The target is a DUF3872 domain-containing protein from Rikenellaceae.

Target sequence: MCAGLLAAACSDGIEVRQEYSFKISTWPLPAEVAPGEEVEIRFTLEREGDYAGAEYGFSWVQTDGKGTLRDSRGMYYTDREEYELRVVPDLDVSDPLAWRFTLWYRPTGSDDPSLRFIVTDNFGQQQEAECSFRLVESDDTV

Starting minibinder sequence: QDEYEAYLRRNGGSGSEEDEEEFLRQLQEQLLWDQRKGRSSGQFSRYNRFLLRLLQQVLQRRQQQ

Folding the sequences together gives this model.
């Protein structure tokens, strides 16, 4: 029996690194928003390669202020809870190296909000994007 | 007028020509993606007006060079 050698040969057939670099970023955002008005936040997840085994979780943290975060179907994402990125209904994977999705943030309190967006892969790597807004009374700030 | 400069401060950018070209490429891709999806109303339309203002600001910077 050559179980040890055969097992090693089988595992070698993948030839895939377990950790693949990625970055999460937001598209340009206005510096000021009106209280209670939704802010469309567009994300890009840049991936080093197109690896079938990579899986991503998404979470967000409100470090200042109060607000809600929803997707295009009106599902709300709880602060600090992790969701599989694939549950986001408009996740666009047509470019395998640059996945895109959109969420909508609505400030509900009076303090200027500060947010962290966190993506974690299935190997525990984390990347973050941050944004903040000044709440300014206006007819049309964005 | 100042939205691109605010973006640069937020992202640590230098305002180099390379930064401008990458920014313009990303804006163009976003506007084309929105056009294909037909997402032009409500909150989405407001964001596109913001993107167009940013585009105009960057193009004005390039003309002054």
């Amino acid at each position: 029996m050559c179980a040890g050698l055969l097992a090693a040969a089988c595992s070698d057939g993948i030839e895939v690194r377990q950790e693949y670099s990625f970055k999460i970023s937001t598209w340009p955002l206005p510096a000021e928003v009106a209280p209670g008005e939704e802010v469309e936040i567009r994300f890009t997840l840049e991936r080093e390669g197109d690896y079938a085994g990579a899986e991503y979780g998404f979470s967000w943290v409100q470090t200042d202020g109060k607000g809600t975060l929803r997707d295009s179907r009106g599902m709300y994402y709880t602060d600090r809870e992790e969701y599989e990125l694939r549950v986001v209904p408009d996740l666009d994977v047509s470019d395998p190296l640059a996945w895109r999705f959109t969420l909508w943030y609505r400030p509900t309190g009076s303090d200027d909000p500060s947010l962290r967006f966190i993506v974690t892969d299935n190997f525990g790597q984390q990347q973050e994007a941050e944004c903040s807004f000044r709440l300014v009374e206006s007819d049309d700030t964005v | 007028q100042d939205e691109y400069e605010a973006y640069l401060r937020r992202n640590g950018g230098s305002g180099s020509e390379e930064d401008e070209e990458e920014f313009l490429r990303q804006l163009q891709e976003q506007l084309l993606w929105d056009q294909r999806k037909g997402r032009s109303s409500g909150q989405f339309s407001r964001y596109n007006r913001f993107l167009l203002r940013l585009l105009q600001q960057v193009l004005q910077r390039r003309q002054q060079q």

All structures and binding outcomes here are computational estimates, and none has been measured.

## Mutant 1: W33N

W33, in the binder's second helix, hydrogen-bonds to the target's D92. Can a small polar asparagine take its place?

Prediction: The modelled interface deteriorates, and the starting design remains the current lead. The mutant has no reliable docking pose. Asparagine can form hydrogen bonds, but probably lacks the reach and ring surface needed here.

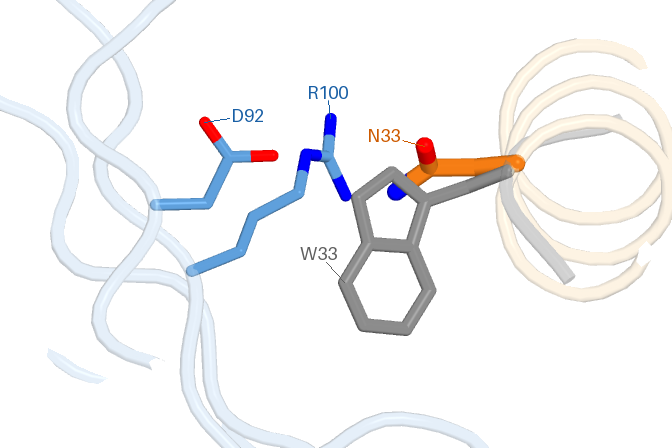
W33N overlaid on the earlier pose near target D92 and R100, with the old side chain gray, the new one orange and target residues blue. In every panel, a dashed line is a polar contact in that particular model; the description keeps to bonds found in a majority of the models.

## Mutant 2: R53Q and L54R

In the binder's third helix, R53 has no stable partner, while L54 rests against target P28. What follows from making them glutamine and arginine?

Prediction: The pair is dropped because the modelled interface deteriorates, leaving the pose uncertain. A charged side chain plausibly suits the nonpolar proline ring poorly, though the two mutations' effects cannot be separated.

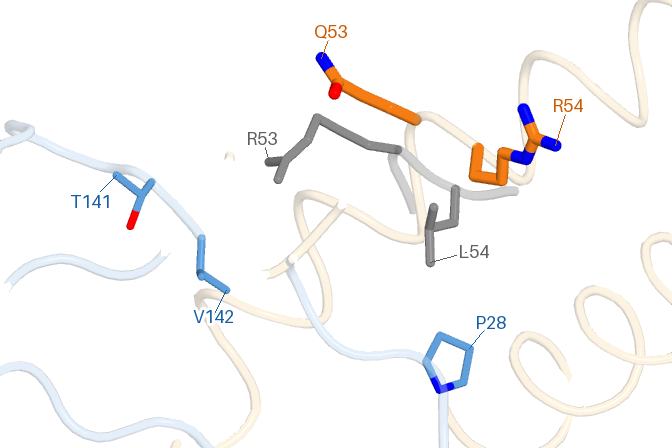
R53Q and L54R overlaid on the earlier pose near target P28, T141 and V142.

## Mutant 3: R10K

R10, in the first helix, lies against target L29 and hydrogen-bonds to the backbones of L29 and S132. How does lysine compare?

Prediction: The modelled interface is about the same, so R10 stays. Lysine keeps only the S132 bond, suggesting that the L29 contacts are dispensable.

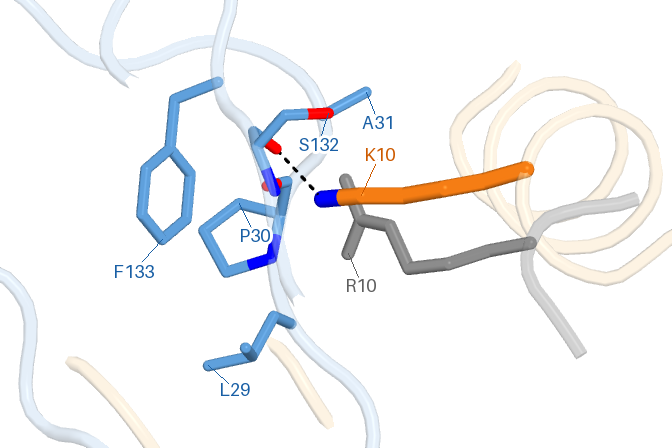
R10K beside target L29, A31 and S132.

## Mutant 4: Q43E

The binder's loop residue Q43 only grazes target E40 and W104. What does a negative charge do here?

Prediction: Little changes in the modelled interface, and the mutation is not kept. Glutamate forms a salt bridge with target R70 but also approaches the negative target E38, so attraction and repulsion may cancel.

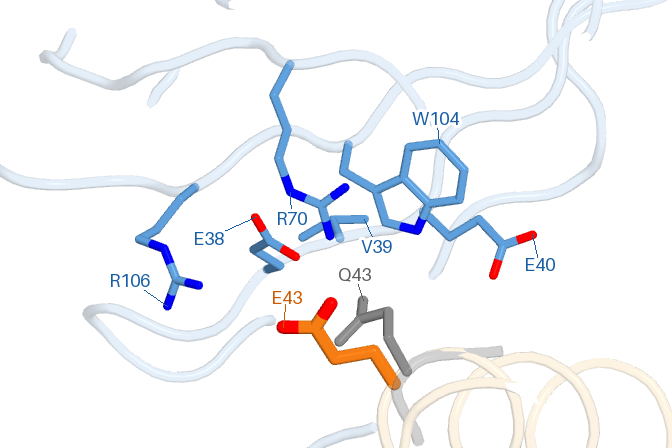
Q43E among target E38, E40, R70 and W104.

## Mutant 5: L54F

What if binder L54, which contacts target P28, becomes a larger but still nonpolar phenylalanine?

Prediction: The modelled interface deteriorates and no convincing pose emerges, so leucine stays. With both phenylalanine and arginine faring poorly, this spot may need a nonpolar side chain of moderate size.

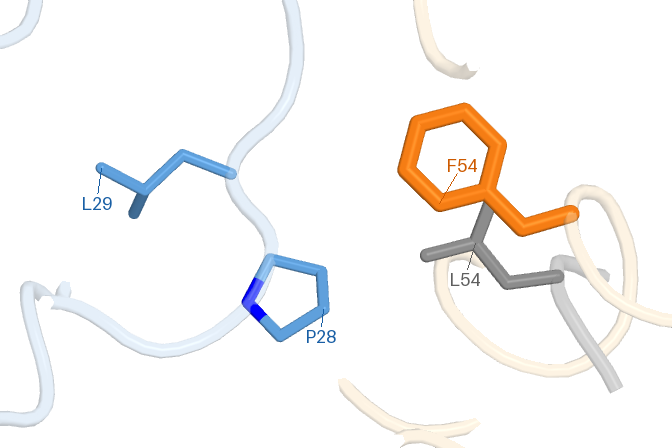
L54F beside target P28 and L29.

## Mutant 6: R46P

R46, in the third helix, forms a salt bridge with target E37. How does the design respond to proline?

Prediction: The modelled interface holds steady, and the current lead is unchanged. Proline makes no lasting target contact, so this salt bridge seems to contribute little.

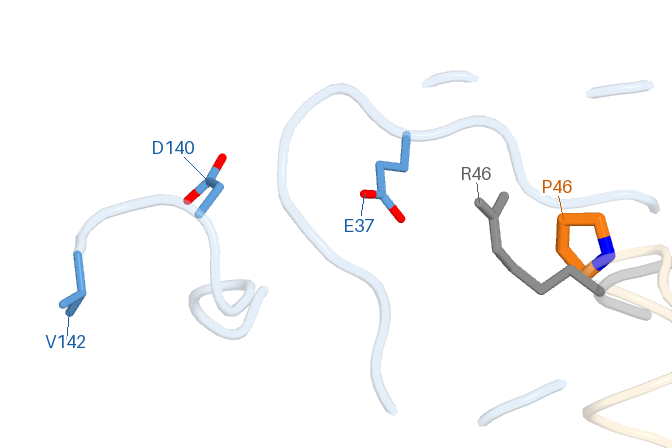
R46P near target E37, D140 and V142.

## Mutant 7: L27F and Q30W

In the binder's second helix, L27 has no consistent target contact, while Q30 touches target W27 and R42. What happens when both become aromatic?

Prediction: The modelled interface improves greatly, making this the current lead. Binder F27 meets target W27, and binder W30 lies against target W27, R42, F43 and R100. The rings probably bury more surface, with tryptophan well suited to both aromatic and arginine neighbors, but this mutant cannot divide the credit.

The pose also shifts. Binder F23 reaches target W27 and binder Q26 hydrogen-bonds to target R100, while binder E29 loses its bridge to R100 and binder W33 its bond to target D92.

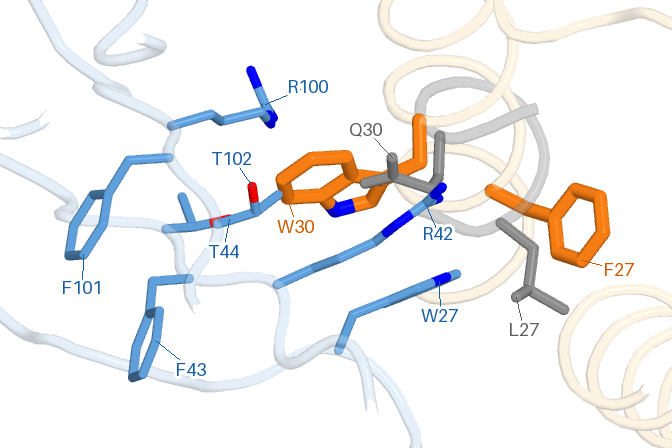
L27F and Q30W near target W27, R42, F43 and R100.

## Mutant 8: F50V

F50, in the third helix, covers the target's loop residues P28, L29 and P30. What is the effect of valine?

Prediction: The modelled interface deteriorates sharply, with no dependable pose, and F50 is retained. Valine is nonpolar too, but likely too short to span this stretch.

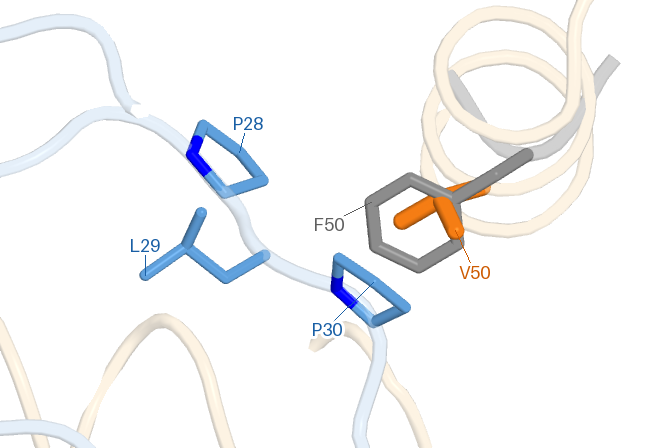
F50V beside target P28, L29 and P30.

## Mutant 9: Y47F

Y47, also in the third helix, leans on target R42 and hydrogen-bonds to the backbone of target P28. Does removing its hydroxyl matter?

Prediction: Tyrosine stays, as the modelled interface deteriorates severely and the docking becomes uncertain. Since the ring is preserved, the hydroxyl's backbone bond is probably an anchor.

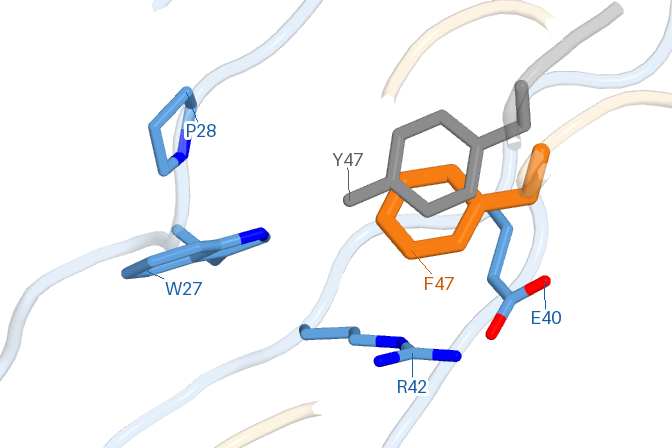
Y47F near target W27, P28, E40 and R42.

## Mutant 10: W33Y

In the current lead, binder W33 sits against target D90, R100 and T102. How does tyrosine fare there?

Prediction: The modelled interface improves, and this mutant becomes the current lead. Y33 hydrogen-bonds to the backbones of target D90 and T102 and to the T102 side chain, while contacting target D92, R100 and F101. Binder E29 regains its bridge to R100, though binder R39 loses one to target E40. Tyrosine seems to combine the ring that asparagine lacked with a well-placed polar tip.

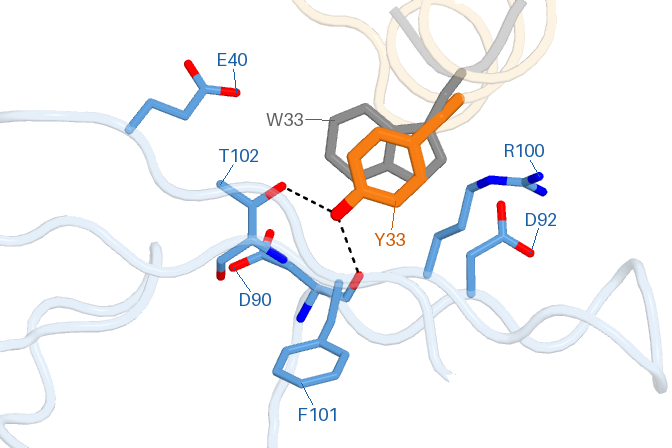
W33Y among target D90, D92, R100, F101 and T102.

## Mutant 11: R39W

The binder's loop residue R39 forms a salt bridge with target D90 and rests on target W104. What does tryptophan do in its place?

Prediction: A large deterioration of the modelled interface rules this mutant out. Tryptophan still touches D90, but the salt bridge and W104 contact are gone. Arginine's charge and flexible length likely suit this acidic and aromatic pair better.

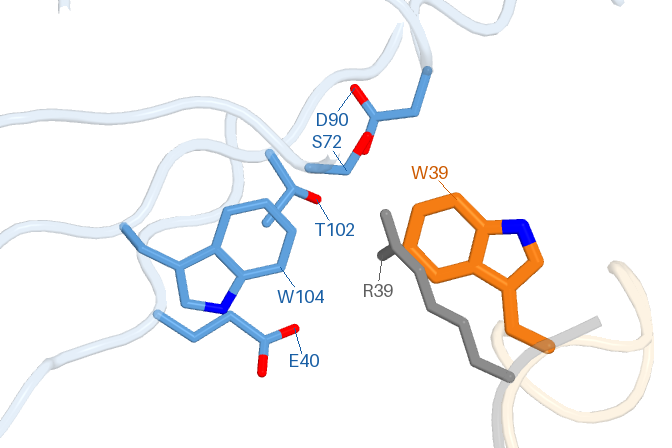
R39W near target E40, D90 and W104.

## Mutant 12: D34Q and R39P

D34, in the second helix, pairs with target R42 while lying near the like-charged target E40, and binder R39 contacts target D90 and W104. What if both lose their charge?

Prediction: The modelled interface deteriorates markedly, no pose is well supported, and neither mutation is kept. Lost salt bridges or a loop constrained by proline could be responsible, and the share of D34Q is unknown.

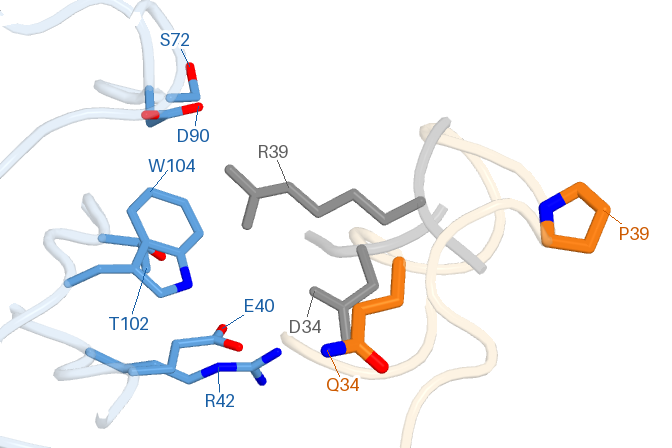
D34Q and R39P overlaid on the earlier pose near target E40, R42, D90 and W104.

## Mutant 13: W30Q

Binder W30 contacts target W27, R42, F43 and R100. What happens if it reverts to glutamine while binder F27 remains?

Prediction: The modelled interface deteriorates steeply and the binder finds no settled pose, so W30 stays. The current lead evidently depends on this tryptophan, probably for its broad packing surface. What F27 adds remains untested.

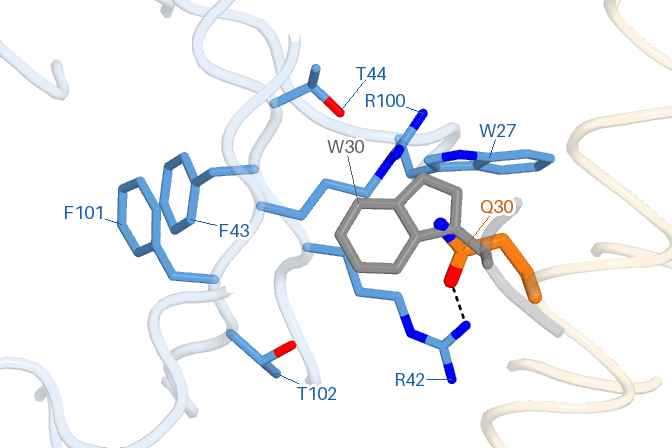
W30Q near target W27, R42, F43 and R100.

## Mutant 14: N11G

N11, in the first helix, just brushes target S25 and T26. What comes of removing its side chain?

Prediction: The modelled interface is essentially unchanged, and N11 is retained. Glycine has no regular contact with the target, but there was apparently little to lose.

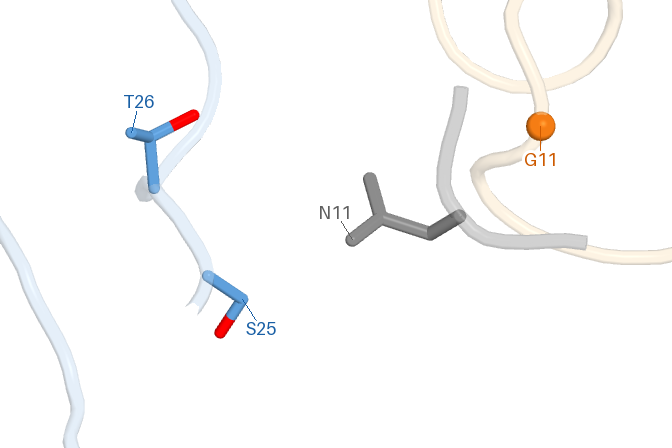
N11G near target S25 and T26.

## Mutant 15: Y7F and D34W

Y7, in the first helix, touches target P28, and binder D34 bridges to target R42 near target E40. How do phenylalanine and tryptophan perform at these positions?

Prediction: Both are discarded, since the modelled interface deteriorates substantially. F7 still meets P28 and W34 lies against R42, but the salt bridge is gone. The pose shifts, with binder R10 bonding to the backbones of target P30 and S132. Losing the charge at position 34 is a plausible cause, although Y7F may contribute.

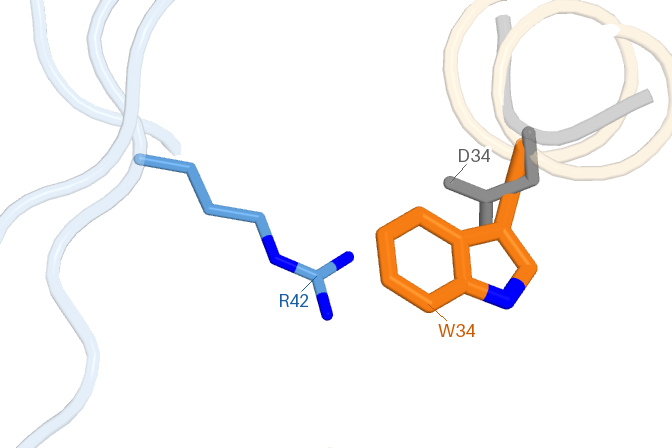
D34W beside target R42, with the old binder overlaid on the new pose.

## Mutant 16: G13I

G13, in the loop after the binder's first helix, makes no steady contact with the target. Does isoleucine make a difference?

Prediction: The modelled interface improves, and G13I joins the current lead. Isoleucine has no stable target partner either, so its own contacts do not explain the gain. It may restrain the loop and help position binder R10, which now touches target A31 and bonds to the backbone of target S132.

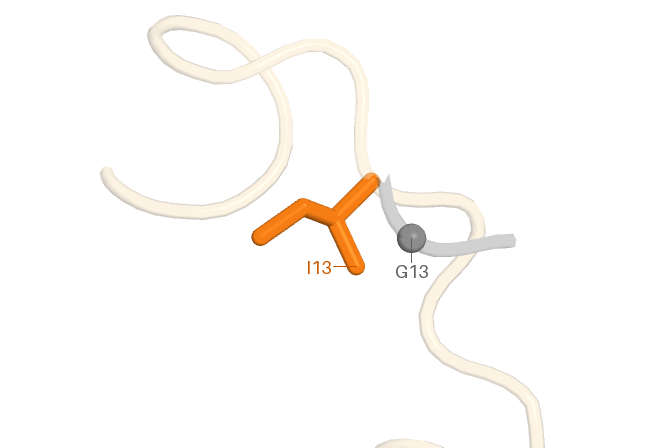
G13I, with no target residue close enough to be drawn.

## Mutant 17: K37Q

K37, in the binder's second helix, lies against target D90 and hydrogen-bonds to the backbone of target L91. What does neutral glutamine change?

Prediction: No clear change appears in the modelled interface, so K37 stays. Glutamine keeps the D90 contact and bonds to that residue's backbone instead, suggesting that a long polar side chain suffices.

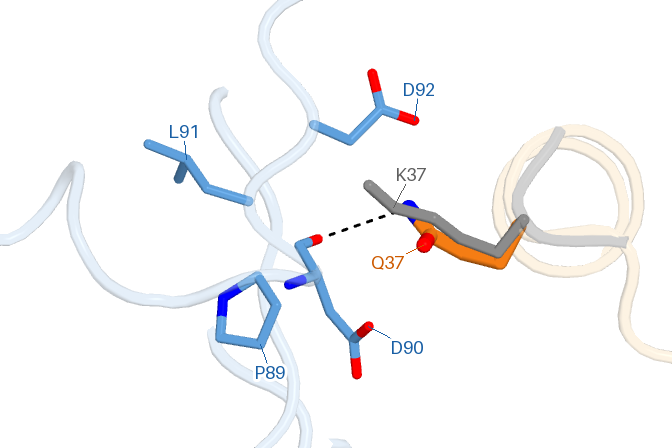
K37Q beside target D90, L91 and D92.

## Mutant 18: F23L

F23, in the second helix, rests against target W27. How does leucine serve there?

Prediction: The modelled interface deteriorates heavily, and F23 is kept. Leucine still touches W27, but binder Y47, F50 and L54 all lose their hold on target P28, which binder N11 now contacts. The phenylalanine ring may help align the third helix with the target.

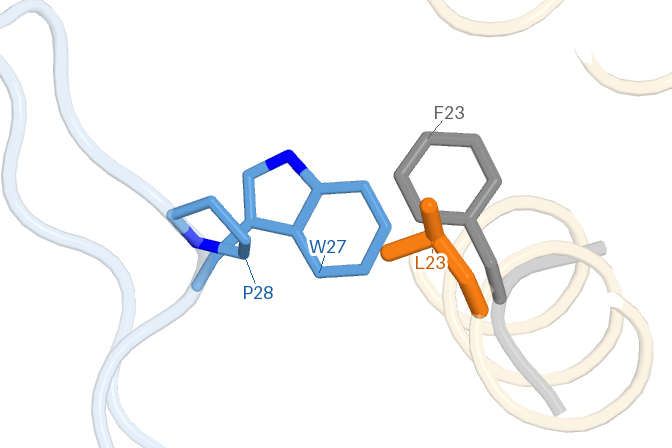
F23L beside target W27 and P28.

## What the target wants

The best design is mutant 16, which carries G13I, L27F, Q30W and W33Y. Its modelled interface is confidently placed and greatly improved over the start.

Final sequence: QDEYEAYLRRNGISGSEEDEEEFLRQFQEWLLYDQRKGRSSGQFSRYNRFLLRLLQQVLQRRQQQ

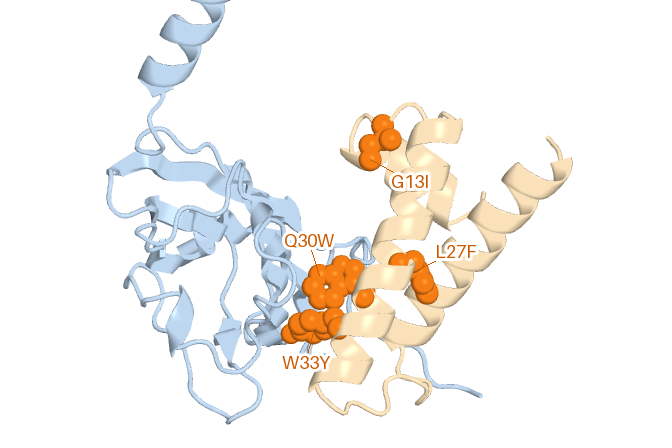
The final complex, with the target pale blue, the binder pale orange and side chains that differ from the start shown as orange spheres.

The predictions favor aromatic and nonpolar coverage of the target's W27–P30 loop, supplied by binder F23, F27, F50 and L54. Positions 23 and 50 prefer phenylalanine to the smaller side chains tried, whereas position 54 prefers leucine to phenylalanine. Binder Y47 appears to need its hydroxyl for the backbone of target P28.

Against the target's strands, the models favor tryptophan at binder position 30, beside R42, F43 and R100, and tyrosine at position 33, bonding to D90 and T102. They also favor keeping binder R39 opposite target D90 and W104. Binder D34 opposite target R42 looks worth preserving, though it was changed only alongside other mutations. Isoleucine at position 13 seems to help indirectly.

Binder positions 10, 11, 37, 43 and 46 tolerate the substitutions tried. The changes to avoid, on these predictions, are shrinking the central aromatic residues to non-aromatic ones, removing the Y47 hydroxyl, enlarging L54 and giving up the charge of R39.